The target is a type III secretion system protein from Erwiniaceae: MNSAHNQQQAFSLICQLIQGVNGTPANQIGLHDSLITDLAMDSVELIDLLMQLEGHGVVIEESEITPTLTVACLVRHFMSATEA

The starting design is a 71-residue minibinder with three helices: QLLRIIRLFRRIYEALLRRSGGSSSSSAHRAAEATLAKLKKAKKEVKDKKELEEKWIEILEEALEEIEKAA

Predicted starting complex, target first:
């Protein structure tokens, strides 16, 4: 029913996690930002983020860890994991 | 090189989870955090990007090797 609310909750959490690992203010992060090219995350920052997501039960497949990986992709995986 | 480093770390985390049998995923997470801390320390110490990436790979390969030996 309220998938937009679930998306907003997931988006807010993921933005907070990104802020924690690379210092980008959560309110400057866009849903369509790529983690590598738009947010300029390096390998260690990405590892930190992905590990925190795994702590929330979110596993991003290796095939999806590419330079085009976006915040939206993380949100989608988060929503999928919390529904299961 | 960025993707290789990430994939090596994920293999370490998966190996730690396998050893813990799923009953201590927080313990595996803490052990993986120790490896991450070494990566962060290297980032502060090594300025040349190529040397830093080589150091990161070294740290990850040593960690994976130790986990596999402890199995």
């Amino acid at each position: 029913m309220n998938s937009a609310h679930n998306q907003q909750q997931a988006f807010s959490l993921i933005c907070q996690l990104i802020q924690g690992v690379n210092g980008t203010p959560a309110n400057q992060i866009g849903l369509h930002d790529s983690l590598i090219t738009d947010l300029a995350m390096d390998s260690v920052e990405l590892i930190d983020l992905l590990m925190q997501l795994e702590g929330h039960g979110v596993v991003i497949e290796e095939s999806e860890i590419t330079p085009t990986l976006t915040v939206a992709c993380l949100v989608r995986h988060f929503m999928s994991a919390t529904e299961a | 090189q960025l993707l290789r480093i990430i994939r090596l770390f994920r293999r370490i985390y998966e190996a730690l989870l396998r050893r813990s049998g799923g009953s201590s995923s927080s313990s595996a997470h803490r052990a993986a955090e120790a490896t991450l801390a070494k990566l962060k320390k290297a980032k502060k110490e090594v300025k040349d990007k190529k040397e830093l990436e080589e150091k990161w790979i070294e740290i990850l390969e040593e960690a994976l090797e130790e986990i596999e030996k402890a199995a």

The site on the target combines hydrophobic residues (Ile36, Val44, Leu46, Ile47, Met51, Ile65) with acidic ones (Asp42, Glu45, Asp48, Glu54, Glu62). Structures and outcomes here are all computed, not measured at the bench. Each round mutates the parent sequence, meaning the best binder so far, and only improvements carry forward.

Should Ala32Met with Leu36Phe be avoided? Yes, predicted binding drops. On binder helix 2, Met32 rests against target Met51, which alanine only grazed, and Phe36 reaches target Val44 and Ile47 as well as Asp48. The added contacts don't explain the loss, though the extra bulk may fit poorly.

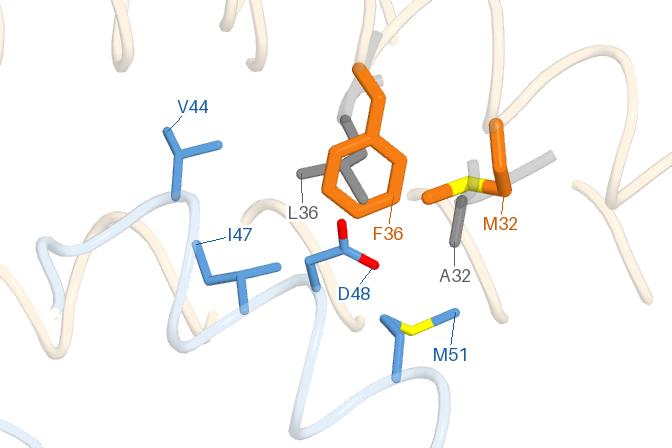
Leu36Phe and Ala32Met, with old side chains in gray, new ones in orange, and target Val44, Ile47, Asp48 and Met51 in blue. In every panel, a dashed line is a polar contact in that particular model; a bond that most other predictions lack is treated as absent in the text.

If Ile6Lys and Arg10Ile went into the binder, would the complex be more or less stable? Less stable, by prediction, and the binder can't be placed reliably. In the parent's helix 1, Ile6 lies against target Leu46, Ile47 and Ile65, while Arg10 forms a salt bridge with target Glu54. Putting a charge in that greasy patch is a plausible culprit.

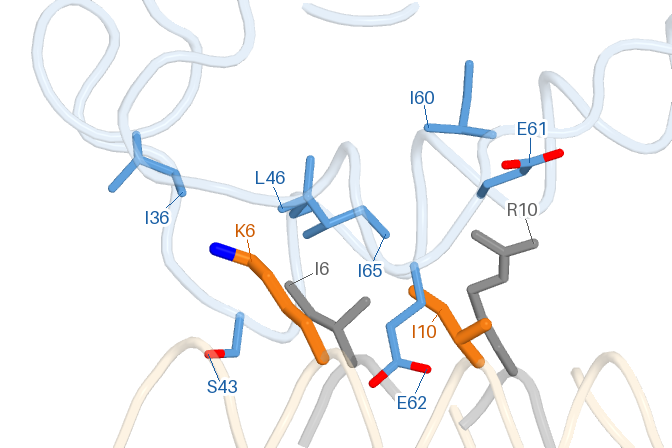
Ile6Lys and Arg10Ile near target Leu46, Ile60, Glu62 and Ile65.

What happens to affinity when Leu2Phe and His29Arg are introduced? Predicted affinity rises, and both join the parent sequence. Phe2 keeps leucine's contacts with target Ile36, Ser43 and Leu46 and adds Asp42. Arg29, like histidine, touches target Met51 and hydrogen-bonds to its backbone. Either mutation could supply the gain, which comes even as binder Arg10 loses its salt bridge.

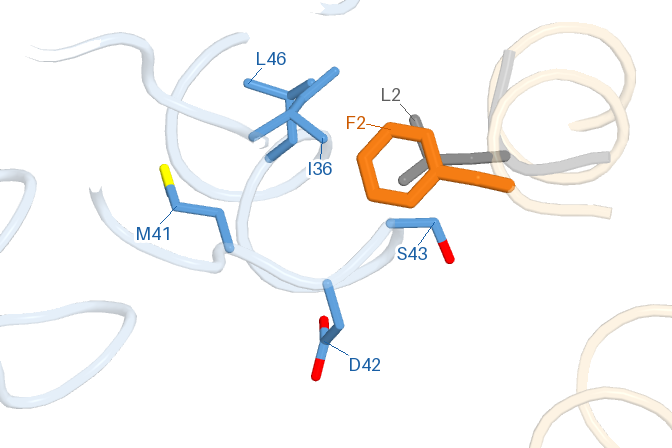
Leu2Phe beside target Ile36, Asp42, Ser43 and Leu46.

Should Glu33Tyr with Lys41Glu be avoided? Not necessarily; the pair is predicted to be neutral, so the parent stays. Tyr33 leans on target Met51, which glutamate hardly reached, while binder position 41 has no lasting contact either way. Covering more of Met51 seems to buy little.

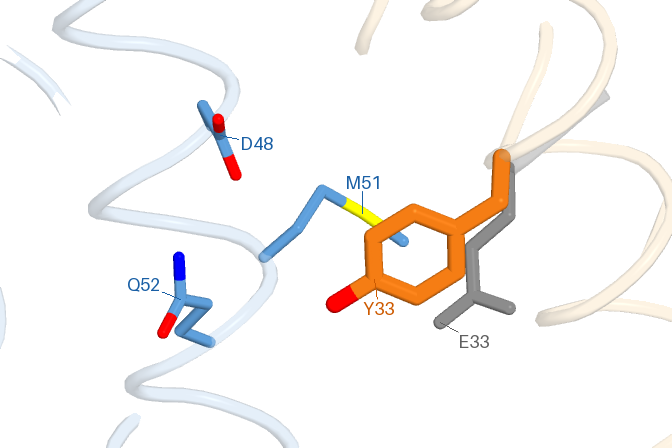
Glu33Tyr with target Asp48, Met51 and Gln52.

Would Leu3Phe make the complex more or less stable? More stable in the prediction, and it is kept. Leucine at this helix 1 position touches only target Ile65, whereas phenylalanine also reaches Ile36, Thr66 and Pro67. This lone mutation earns the credit, probably because its broad ring covers more of the target's loops.

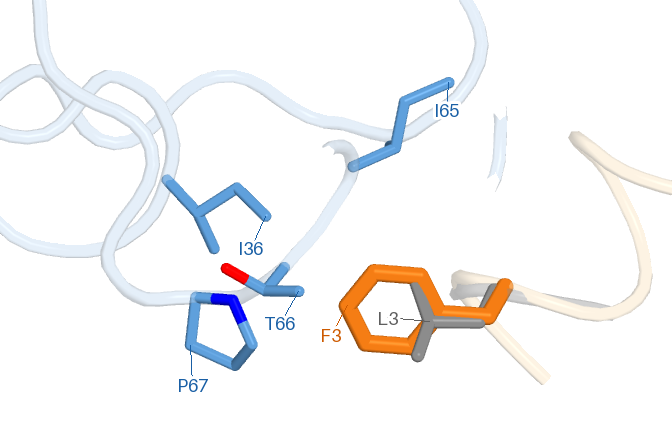
Leu3Phe with target Ile36, Ile65, Thr66 and Pro67.

How does affinity respond to Ala32Met and Leu36Asn? Computed affinity falls sharply. Both new side chains meet target Met51, but binder position 36 gives up target Ile47 and Asp48, and binder Tyr13 and Arg29 lose their packing against Met51. Polar asparagine may be a poor substitute for leucine, or methionine may displace its neighbors.

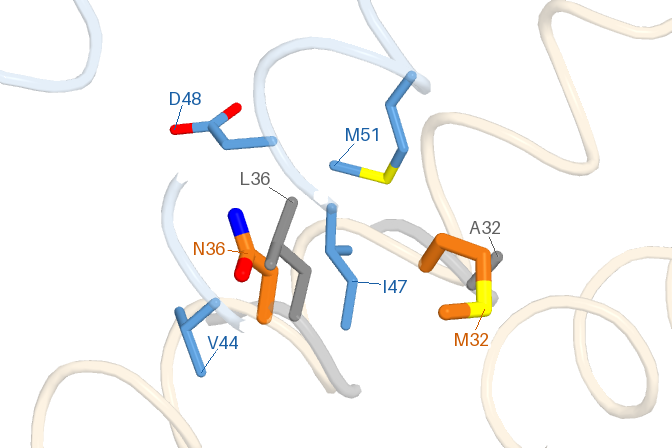
Leu36Asn and Ala32Met near target Val44, Ile47, Asp48 and Met51.

Should Phe2Glu with Leu36Arg be avoided? Yes, predicted binding drops steeply, and no dependable bound arrangement emerges. In the parent, Phe2 covers target Ile36 and Leu46, and binder Leu36 sits against target Ile47 and Asp48. Both become charged, and the cost of stripping water from those charges may be the problem.

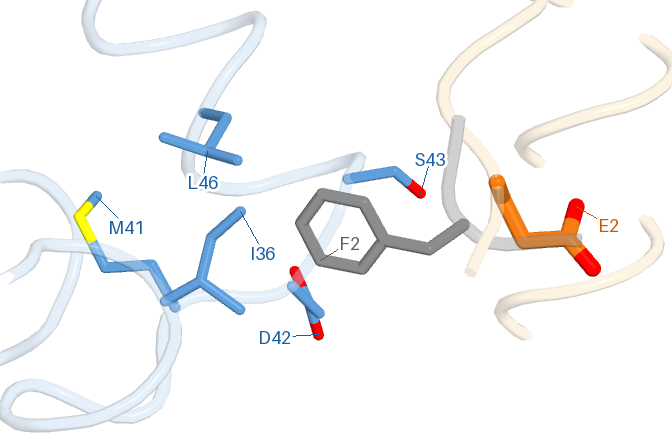
Phe2Glu near target Ile36, Asp42, Ser43 and Leu46.

With Ile6Val and Leu17Arg in the binder, is the complex more or less stable? About equally stable, as modelled, so the pair is set aside. The shorter Val6 retains target Ser43 but loses Leu46, Ile47 and Ile65. Arg17 forms a salt bridge to target Glu54, where leucine had no regular partner. A loss and a gain may be cancelling.

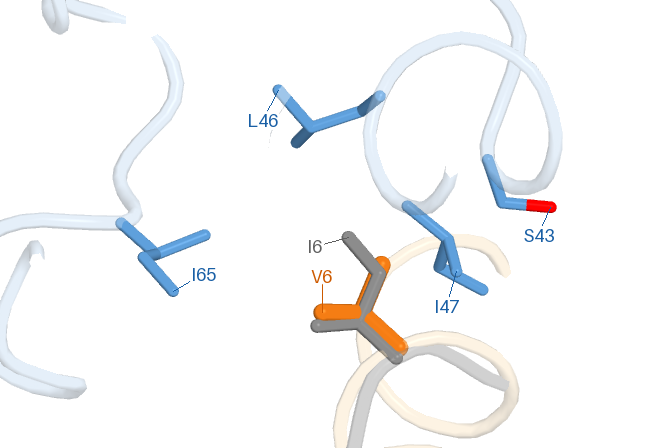
Ile6Val with target Ser43, Leu46, Ile47 and Ile65.

What do Arg10Leu and Ala71Asn do to affinity? Predicted affinity rises, and both carry forward. Leu10 stays against target Glu62 but gives up arginine's contact with target Ile65 and its hydrogen bond to the Ile60 backbone. Binder residue 71, at the chain's end, stays off the interface. That makes Leu10 the likelier contributor, though the contacts don't show why.

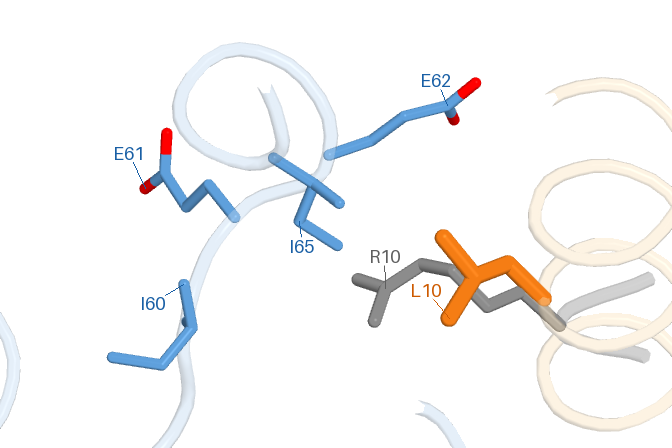
Arg10Leu beside target Ile60, Glu61, Glu62 and Ile65.

Is Arg29Trp with Leu36Arg a pair to avoid? Yes, binding is expected to weaken. Arg36 turns leucine's contact with target Asp48 into a salt bridge, but Trp29 loses both the packing and the backbone hydrogen bond at target Met51. Whatever the new charge pair offers is apparently too little to compensate.

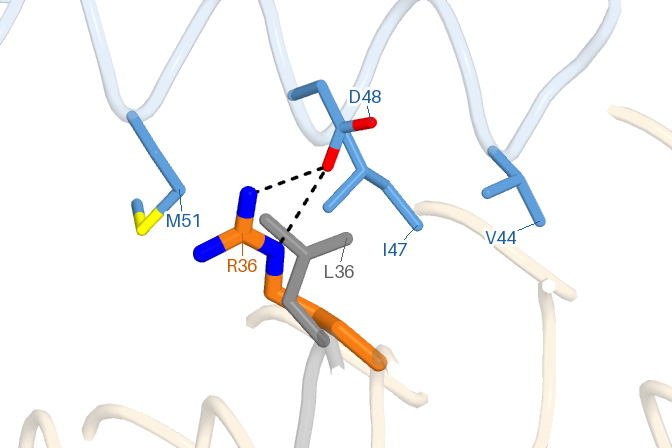
Leu36Arg with target Val44, Ile47, Asp48 and Met51.

If Leu36Ser and Trp56Asn went in, would the complex gain or lose stability? It is predicted to lose a great deal, leaving the binder's placement uncertain. The parent's Leu36 meets target Asp48, and its Trp56 reaches from helix 3 to target Asp42 and Val44. Two small polar residues probably can't replace that much surface.

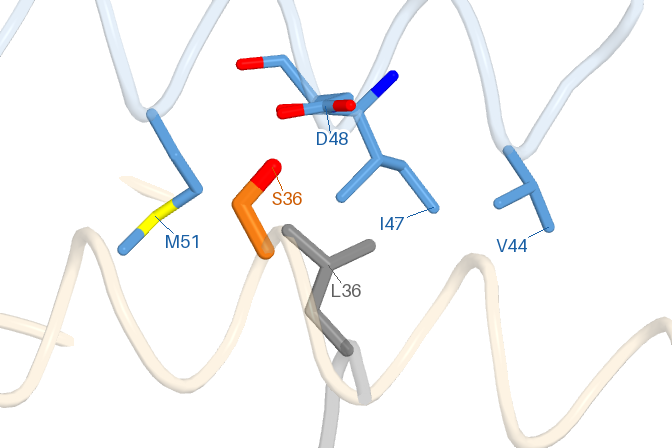
Leu36Ser, overlaid on the earlier design's pose, with target Val44, Ile47, Asp48 and Met51.

What happens to affinity with Phe2His? Computed affinity plunges. His2 still touches target Ile36, Asp42 and Ser43, and adds hydrogen bonds to Ser43 and the Met41 backbone, while binder Arg7 gains a salt bridge to target Glu62. But phenylalanine's contact with target Leu46 disappears. This single change suggests that hydrophobic burial is worth more here than extra polar bonds.

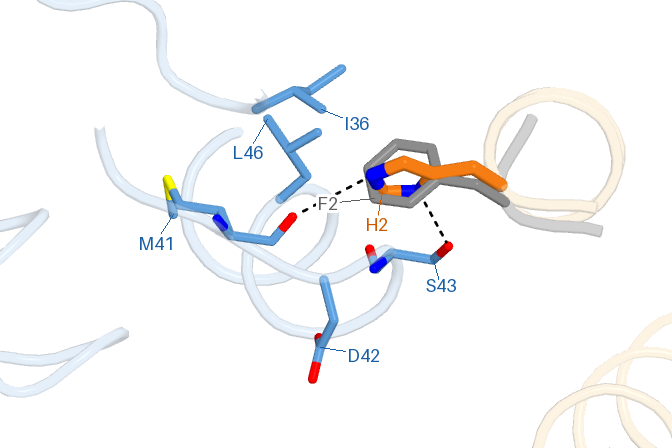
Phe2His among target Ile36, Met41, Asp42, Ser43 and Leu46.

Should the combination of Ile6Leu, Leu10Lys and Leu36Ala be avoided? Yes, predicted binding is much weaker. Leu6 holds target Leu46 and Ile47 but loses Ser43 and Ile65, and Ala36 no longer reaches target Asp48. Binder Tyr13 and Arg29 also stop packing against target Met51. Lys10 trades target Glu62 for a salt bridge with Glu54, seemingly no match for so much lost packing.

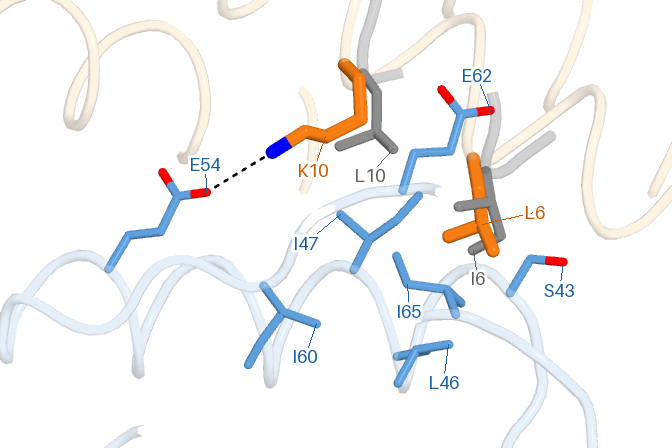
Ile6Leu and Leu10Lys near target Leu46, Ile47, Glu54, Glu62 and Ile65.

Would Leu17Arg, Lys55Arg and Ile67Ala leave the complex more or less stable? More stable, by prediction, and all three enter the parent sequence. Position 17, previously without a partner, now brushes target Glu54, and binder Arg29 gains a salt bridge to that same glutamate. Positions 55 and 67 on helix 3 make no persistent contact before or after. Positive charge near Glu54 may help, but no mutation is isolated.

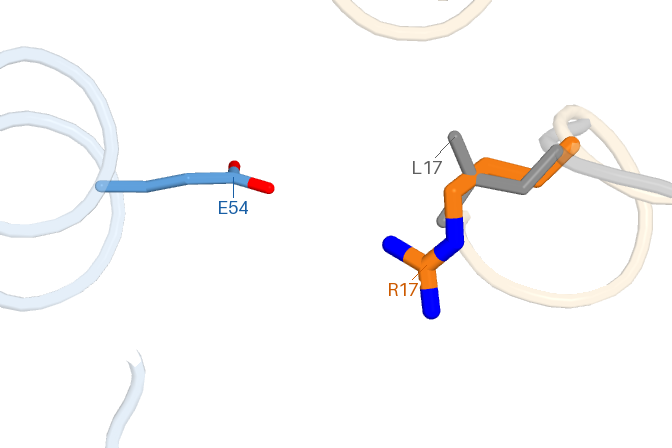
Leu17Arg and target Glu54.

Where does affinity go with Ile6Met, Ala32Val and Trp56Ile? Modelled affinity falls a long way. Met6 keeps isoleucine's partners, and Val32 meets target Met51 more fully than alanine did. However, Ile56 retains target Val44 without reaching Asp42, and binder Arg29 loses its salt bridge. Those losses may explain the drop.

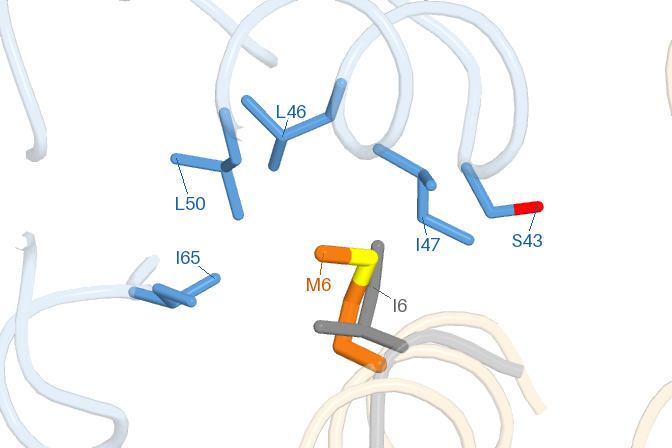
Ile6Met with target Ser43, Leu46, Ile47, Leu50 and Ile65.

Should Phe3Asn, Ile6Tyr and Leu36Met together be avoided? Yes, predicted binding drops heavily. Asn3 abandons target Ile36, Thr66 and Pro67, Tyr6 swaps target Ser43 and Leu46 for Leu50 and Glu62, and Met36 adds target Val44. Binder Arg7 gains a salt bridge while Arg29 loses one. Removing the helpful ring at position 3 probably contributes.

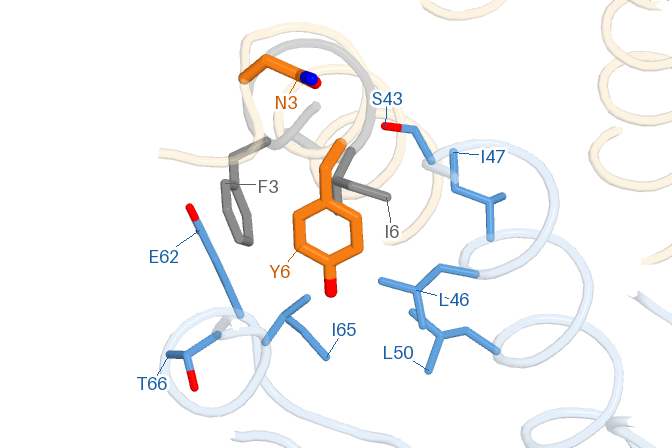
Ile6Tyr and Phe3Asn near target Leu46, Ile47, Leu50, Glu62, Ile65 and Thr66.

The best design carries Leu2Phe, Leu3Phe, Arg10Leu, Leu17Arg, His29Arg, Lys55Arg, Ile67Ala and Ala71Asn. It has a confidently modelled interface and is predicted to bind far better than the starting design.

Its sequence is: QFFRIIRLFLRIYEALRRRSGGSSSSSARRAAEATLAKLKKAKKEVKDKKELEERWIEILEEALEEAEKAN

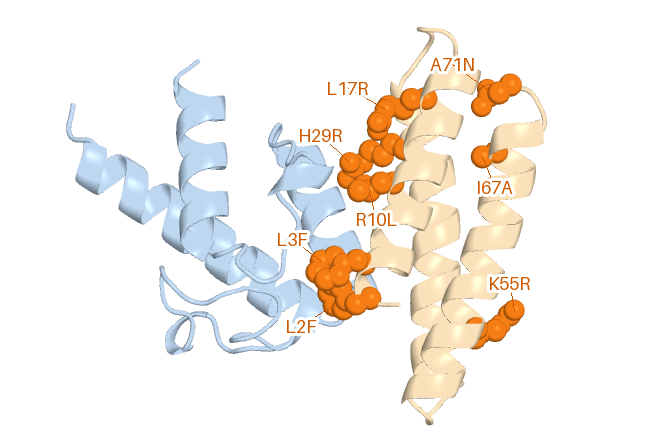
The final complex, with the target in pale blue, the binder in pale orange, and side chains that differ from the start as orange spheres.

For this target, the predictions favor a hydrophobic face on binder helix 1. That means phenylalanine at position 2 over target Ile36 and Leu46, phenylalanine at 3 against target Thr66 and Pro67, and isoleucine at 6 spanning target Leu46, Ile47 and Ile65. Binder Phe9, Leu10 and Tyr13 extend that face. On the other helices, the predictions favor keeping Leu36 against target Ile47 and Asp48, and Trp56 over target Asp42 and Val44. Every variant replacing either fares worse, though always alongside other mutations.

Around this core, the favored design meets acids with positive side chains: Arg29 pairs with target Glu54, Lys40 with target Asp48, and Lys43 with target Asp42 and Glu45. The predictions discourage polar or charged replacements at binder position 2 and, on evidence from combined mutations, at 3, 6, 36 and 56, along with extra bulk at 32. They give no encouragement to trading core hydrophobic packing for another hydrogen bond or salt bridge.